The starting design is a nanobody that sits against the strands of a PepSY domain-containing protein from Psychrobacillus lasiicapitis, using its framework as well as all three CDR loops. The structures and binding effects described here are inferred by computation, not observed in experiments. Residues are numbered sequentially along each chain, without an antibody numbering scheme.

Target: MIHVRRGGLFSLVNPMQMQRITIEQAMQVARRQVPGQVIHVDLDMENGLLVYEVFISTAEGRVYQVDVNAKTGVIVDIDQESSAFFNK

Starting design: QVQLQESGGGLVQAGGSLRLSCAVSGISVSDAKLYWYRQAPGKQRELVAIILVGDFTYYADSAKGRFTISRDNTKNTVYLQMDNLKPEDTAVYYCNAKKDGKRYWGQGTQVTVSS

Backbone model:
């Protein structure tokens, strides 16, 4: 299941100019780095950066969150949800 | 200050049920990614369940069909309903919230399942 959610209202875009990559493009980018099944996608604004948060379940049973810059398609972060780093 | 406090653990016989609670302050559970992890002695902490903003849920294979993660935005509390408990579910259970890329952990609650 794919769920796209933005913190706040969806921004109006100029129809003559593509302002972000598609969900499908973000999923492709994420899956190349973390092979597996995409289980969920969120669209969120993080520190002024519009990001697709792509959740992937691997064959080994691990879950990753891969953040893809929605405008450039560059991966900006990968978090292994199955074995989260402890932070005090 | 963000604080998470788990409760509801204890000793239960196999086949029984427990409901864990995680009271959250300093952030809203409605705006955070929420997780339950567990750690048995001598083992690494492992993911049990995820609930995302918008209520998408994910469960580890060991929890599917038996455990249910939920939240109550009015009480700012996260829950883990655990049914049909097994001795291998014995562990310290930890609540975790992720917001703005930062993770917050509770101190854990012990669940012990006797055969």
């Amino acid at each position: 299941m794919i769920h796209v959610r933005r913190g706040g209202l969806f921004s109006l875009v100029n129809p003559m100019q593509m302002q972000r990559i598609t969900i499908e493009q973000a999923m492709q980018v994420a899956r190349r780095q973390v092979p597996g099944q995409v289980i969920h996608v969120d669209l969120d604004m993080e520190n002024g950066l519009l990001v697709y948060e792509v959740f992937i379940s691997t064959a080994e049973g691990r879950v990753y969150q891969v953040d893809v810059n929605a405008k450039t398609g560059v991966i900006v972060d990968i978090d292994q949800e199955s074995s989260a780093f402890f932070n005090k | 200050q963000v604080q998470l406090q788990e409760s509801g653990g204890g000793l239960v016989q196999a086949g029984g049920s427990l409901r864990l609670s995680c009271a959250v302050s300093g952030i809203s559970v409605s705006d955070a990614k929420l997780y339950w992890y567990r750690q048995a002695p001598g083992k690494q902490r492992e993911l049990v369940a995820i609930i995302l903003v918008g209520d998408f849920t994910y469960y580890a294979d060991s929890a599917k069909g038996r455990f249910t993660i939920s939240r109550d935005n009015t009480k700012n509390t996260v829950y883990l309903q655990m049914d049909n408990l097994k001795p291998e579910d014995t562990a310290v259970y930890y609540c975790n919230a992720k917001k703005d890329g930062k993770r917050y952990w509770g101190q854990g609650t012990q669940v012990t399942v006797s055969s």

In CDR1, Lys33 pairs with the target's Glu53, and Tyr35 lies against its Glu81 and hydrogen-bonds to it. The CDR2 residues Leu52, Phe56 and Tyr58 cover a largely nonpolar patch formed by the target's Ile39, His40, Phe55 and Val63. From CDR3, Lys98 and Arg103 form salt bridges with the target's Asp79 and Glu81, while framework residues meet the loop spanning its Ser82 to Phe86.

The first trial, Tyr58Trp in CDR2, is predicted to improve binding. Both rings rest on the target's Ile39 and Val63, but the larger indole probably covers these aliphatic side chains more fully. Although the binder's Leu47 loses a backbone hydrogen bond to the target's Ser82, the variant becomes the incumbent, the design against which the next trial is judged.

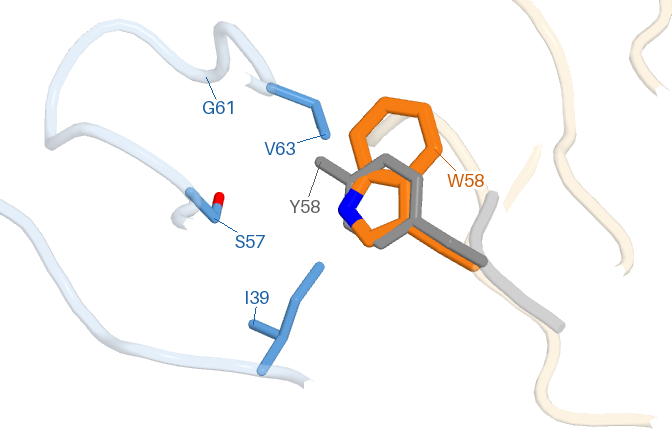
Tyr58Trp beside the target's Ile39, Ser57, Gly61 and Val63, with the old side chain gray, the new one orange and target residues blue. In every panel, a dashed line is a polar contact in that particular model; only those that persist from model to model count as bonds in the text.

Gly101Lys, in CDR3, is also predicted to improve binding. The glycine has no lasting contact with the target, whereas the lysine forms salt bridges with its Asp67 and Asp77. A long, positively charged side chain appears to bring an unused acidic patch into the interface, and the substitution is kept.

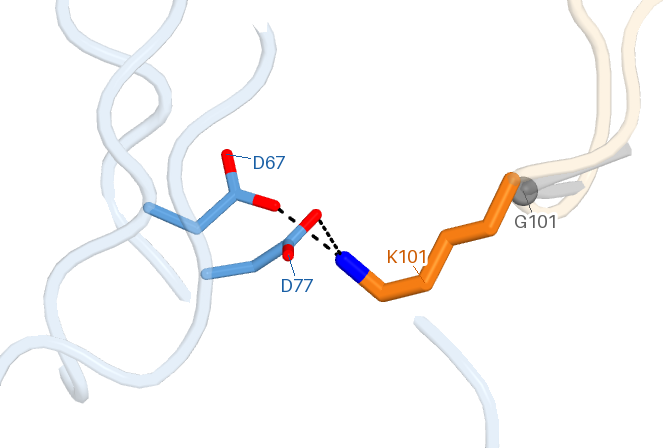
Gly101Lys with the target's Asp67 and Asp77.

The next trial combines Val53Ser and Phe56Ile in CDR2 with Lys99Leu and Asp100Gly in CDR3, and binding is predicted to improve. Val53 has no persistent partner in the incumbent, but the small, polar serine hydrogen-bonds to the target's His3, His40 and Asp42, its backbone also engaging His40. Ile56 keeps the phenylalanine's contact with His40 and exchanges Ile39 for Met1. Position 99 stays out of contact, and Gly100 removes a negative charge near the target's Glu46.

Elsewhere, the binder's Ile50 gains contact with the target's Val63 and Trp58 hydrogen-bonds to its Ser57, while Arg103 lets go of Asp79 and Asn87. The serine's network is a plausible source of the gain, but no substitution is isolated. All four are carried forward.

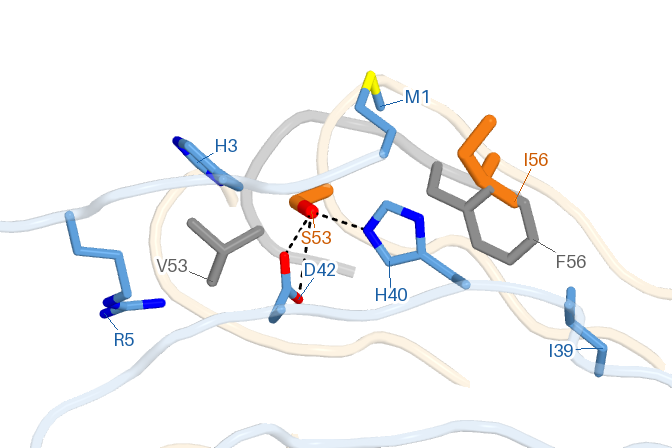
Val53Ser and Phe56Ile among the target's Met1, His3, Arg5, Ile39, His40 and Asp42.

With Lys102Thr in CDR3, predicted binding is essentially unchanged. Neither side chain holds a contact with the target, so this positive charge seems dispensable. The incumbent stays.

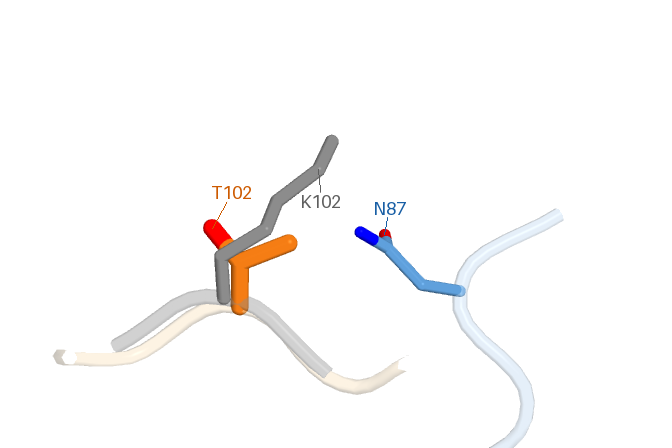
Lys102Thr and the target's Asn87.

Thr57Ser, in CDR2, likewise makes little predicted difference and is not adopted. The threonine only grazes the target's Ile39, and the serine makes no regular contact. The binder's Trp105 picks up the target's Phe85, with no evident benefit.

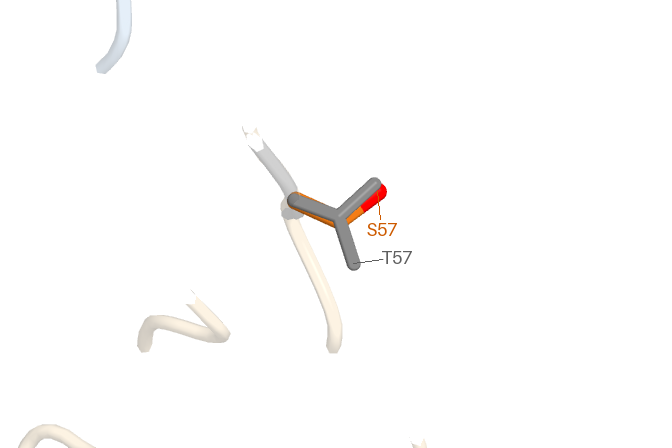
Thr57Ser, with no target residue near enough to be drawn.

Together, Gly54Tyr, Ile56Pro, Gly100Ile and Arg103Glu are predicted to impair binding severely. The variant cannot be placed reliably on the target, so any explanation rests on the incumbent's contacts. Glu103 would put a negative charge where arginine pairs with the target's Glu81. Proline could distort CDR2 where it meets Met1 and His40, and replacing the glycines may restrict both loops.

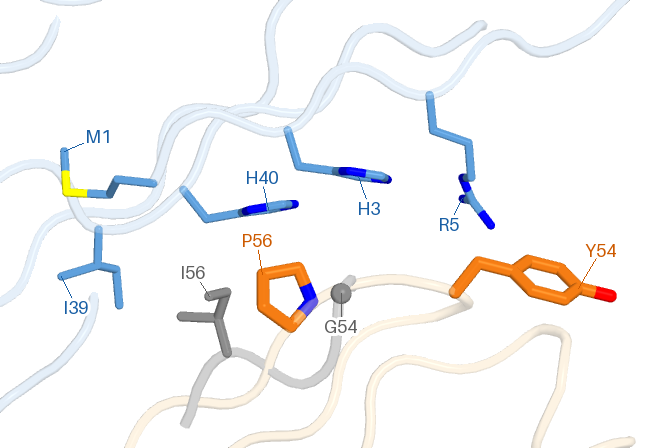
Ile56Pro and Gly54Tyr near the target's Met1, His3, Arg5, Ile39 and His40.

A large impairment is also predicted for Asp31His, Ile50Trp, Leu52Asp and Ser53Arg, again without a dependable model of the complex. Asp31, in CDR1, only brushes the target's Arg5, but the other positions are well engaged. Aspartate would set a charge against His40 and Phe55 in place of leucine, tryptophan may crowd Val63, and arginine seems too long to reproduce the serine's hydrogen bonds.

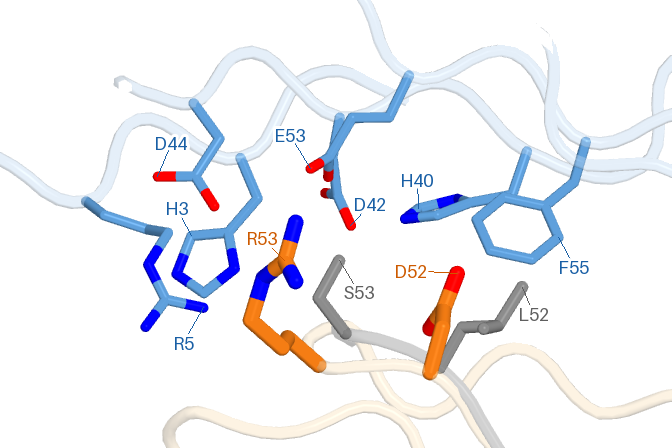
Ser53Arg and Leu52Asp, laid onto the incumbent's pose, near the target's His3, His40, Asp42 and Phe55.

The combination of Lys33Gly, Tyr35Trp, Ile50Leu and Ser53Pro is predicted to impair binding sharply, and no convincing arrangement emerges. Glycine can neither pair with the target's Glu53 nor lean on Phe55, and proline lacks the serine's hydroxyl and backbone NH. The other substitutions alter the shapes presented to Glu81 and Val63. Their separate costs are unknown.

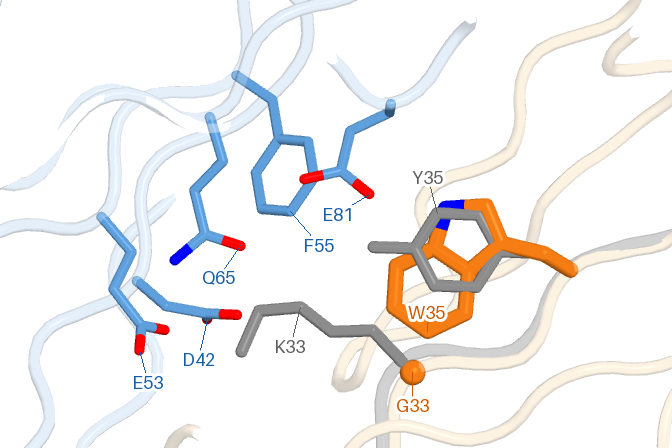
Tyr35Trp and Lys33Gly, laid onto the incumbent's pose, with the target's Glu53, Phe55, Gln65 and Glu81.

Asp31Ile, Ile56Phe, Lys102Ala and Arg103Ser together are predicted to impair binding greatly. Phe56 returns to the target's Ile39 and His40, while Ile31 and Ala102 find no partner. Ser103 gives up the salt bridge to Glu81, and the binder's Tyr35 also loses hold of that glutamate. The framework's Tyr37 engages it instead, leaving Ala84. Disruption around Glu81 is a likely cause, though the substitutions act here as a group.

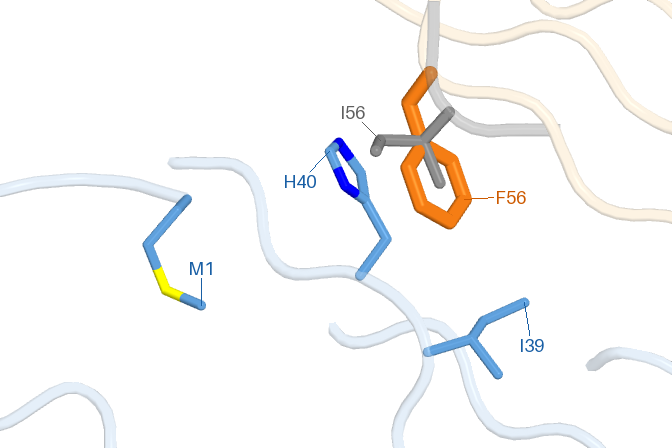
Ile56Phe with the target's Met1, Ile39 and His40.

For Asp31Trp, Tyr35Lys, Lys98Gln and Arg103His, the prediction is again a severe impairment, with no trustworthy placement. Positions 35, 98 and 103 all meet the target's Glu81 in the incumbent, and Lys98 also holds Gln65 and Asp79. Neutral glutamine and mostly uncharged histidine are poor replacements in salt bridges, and a lysine at 35 apparently does not compensate.

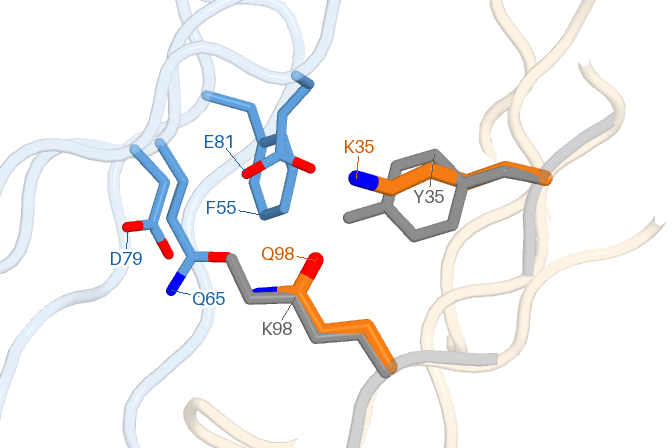
Lys98Gln and Tyr35Lys, laid onto the incumbent's pose, with the target's Phe55, Gln65, Asp79 and Glu81.

Ile50Thr, Leu52Val, Trp58Tyr and Lys101Tyr are jointly predicted to impair binding markedly, leaving the binder's position unresolved. The smaller CDR2 side chains would offer less nonpolar surface to the target's Ile39, Phe55 and Val63, and Tyr101 cannot form salt bridges with Asp67 and Asp77. Either effect could contribute.

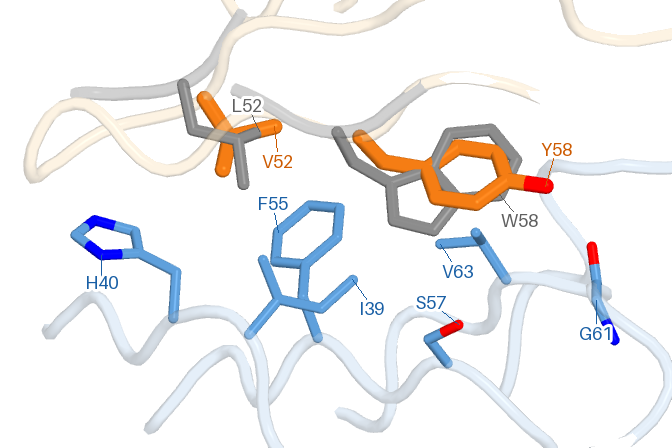
Trp58Tyr and Leu52Val, laid onto the incumbent's pose, with the target's Ile39, His40, Phe55 and Val63.

Tried alone, Arg103Ser is predicted to impair binding severely. No reliable complex is obtained, and a short, neutral serine could not keep the salt bridge to the target's Glu81. This substitution is thus enough for a large loss, which suggests that the arginine is an anchor and fits the earlier losses in variants carrying Glu, Ser or His here.

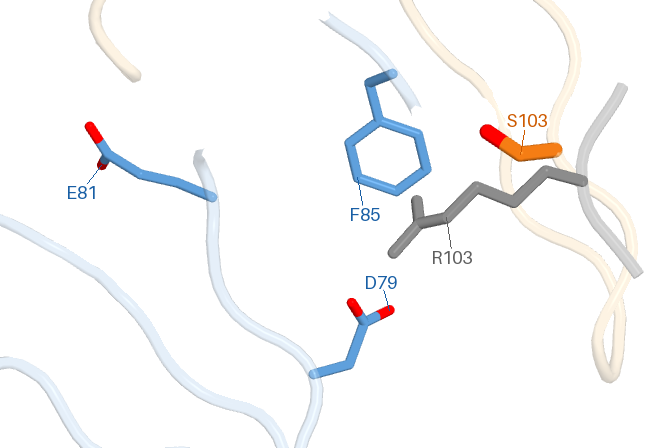
Arg103Ser with the target's Asp79, Glu81 and Phe85.

Tyr35Val, in CDR1, is predicted to impair binding greatly. Tyrosine offers the target's Glu81 both a ring and a hydrogen bond, whereas valine makes no sustained contact, and the binder settles in a different orientation. The shorter side chain probably fails to fill the site.

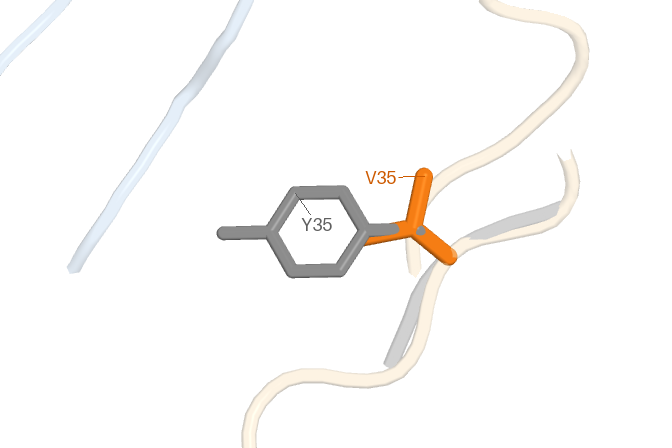
Tyr35Val, with the old binder laid onto the new pose and no target residue close enough to be drawn.

A large impairment is predicted for Tyr35Arg as well. The binder again sits differently, with the arginine forming salt bridges to the target's Asp77 and Asp79 and a hydrogen bond to the Ile78 backbone instead of meeting Glu81. Charge pairs gained in another arrangement apparently do not repay the loss of the original fit.

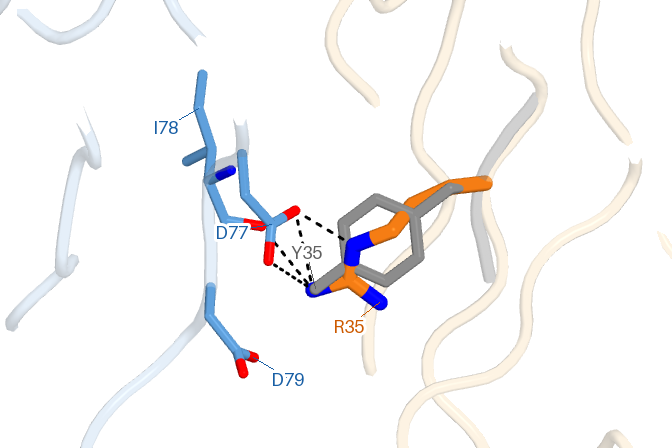
Tyr35Arg, with the old binder laid onto the new pose, beside the target's Asp77, Ile78 and Asp79.

The reversion Trp58Tyr is predicted to impair binding, though less drastically. Tyrosine touches the target's Ile39, Ser57 and Val63 but lacks the tryptophan's hydrogen bond to Ser57. The binder's Ser53 also loses its backbone bond to His40, and Leu47 its contact with Glu81. As in the first trial, the larger ring seems the better fit.

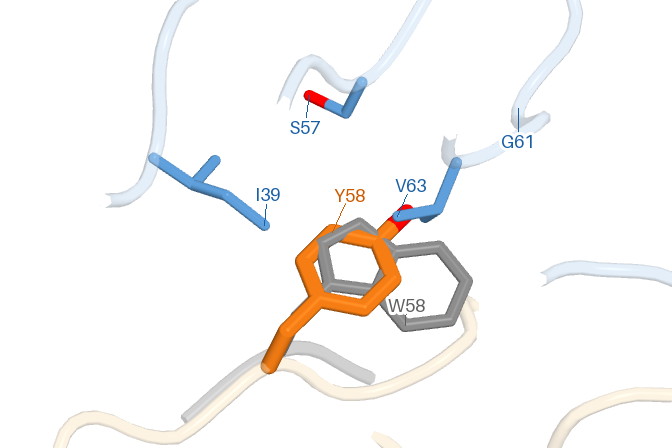
Trp58Tyr with the target's Ile39, Ser57, Gly61 and Val63.

Tyr35Phe leaves predicted binding about where it was, and the incumbent stays. Phenylalanine still lies against the target's Glu81 but cannot hydrogen-bond to it. Set beside valine and arginine, this suggests that the ring matters more than the hydroxyl.

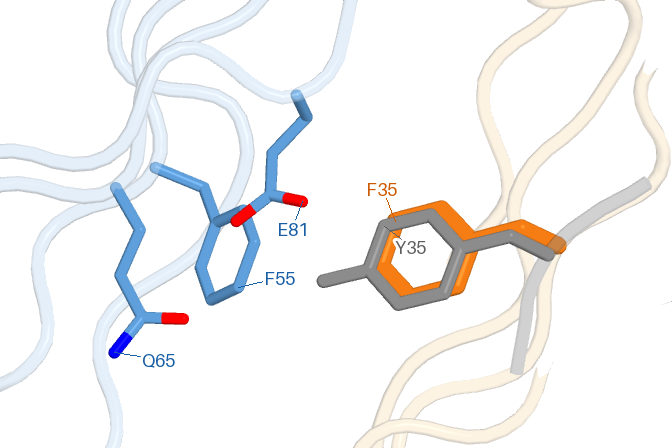
Tyr35Phe with the target's Phe55, Gln65 and Glu81.

The best design overall is the incumbent from the third trial, carrying Val53Ser, Phe56Ile, Tyr58Trp, Lys99Leu, Asp100Gly and Gly101Lys. Its interface is modelled with confidence, and it is predicted to bind far better than the starting design.

Final design: QVQLQESGGGLVQAGGSLRLSCAVSGISVSDAKLYWYRQAPGKQRELVAIILSGDITWYADSAKGRFTISRDNTKNTVYLQMDNLKPEDTAVYYCNAKLGKKRYWGQGTQVTVSS

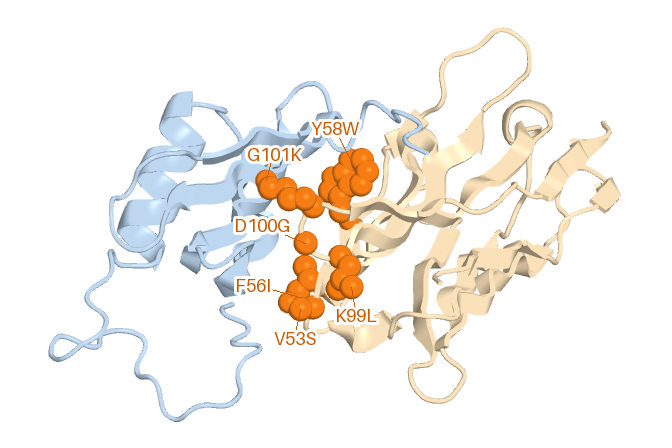
The whole final complex, with the target pale blue, the binder pale orange and side chains that differ from the start as orange spheres.

Against this target, the predictions favor a binder with positive charges facing the acidic residues and nonpolar bulk over Ile39, Phe55 and Val63. Single substitutions give the firmest support to Arg103 at the target's Glu81, Lys101 at Asp67 and Asp77, a tyrosine or phenylalanine ring at 35, and tryptophan at 58. Contacts and combined trials also favor Lys33 and Lys98 for their salt bridges, aliphatic side chains at 50, 52 and 56, and a small hydrogen-bonding residue at 53 for the target's His3, His40 and Asp42. Binder positions 57 and 102 tolerate the modest changes tried. The predictions argue against removing charge at 103, replacing the ring at 35 with a small or charged side chain, and, less certainly, putting proline or charged residues into the CDR2 contact surface.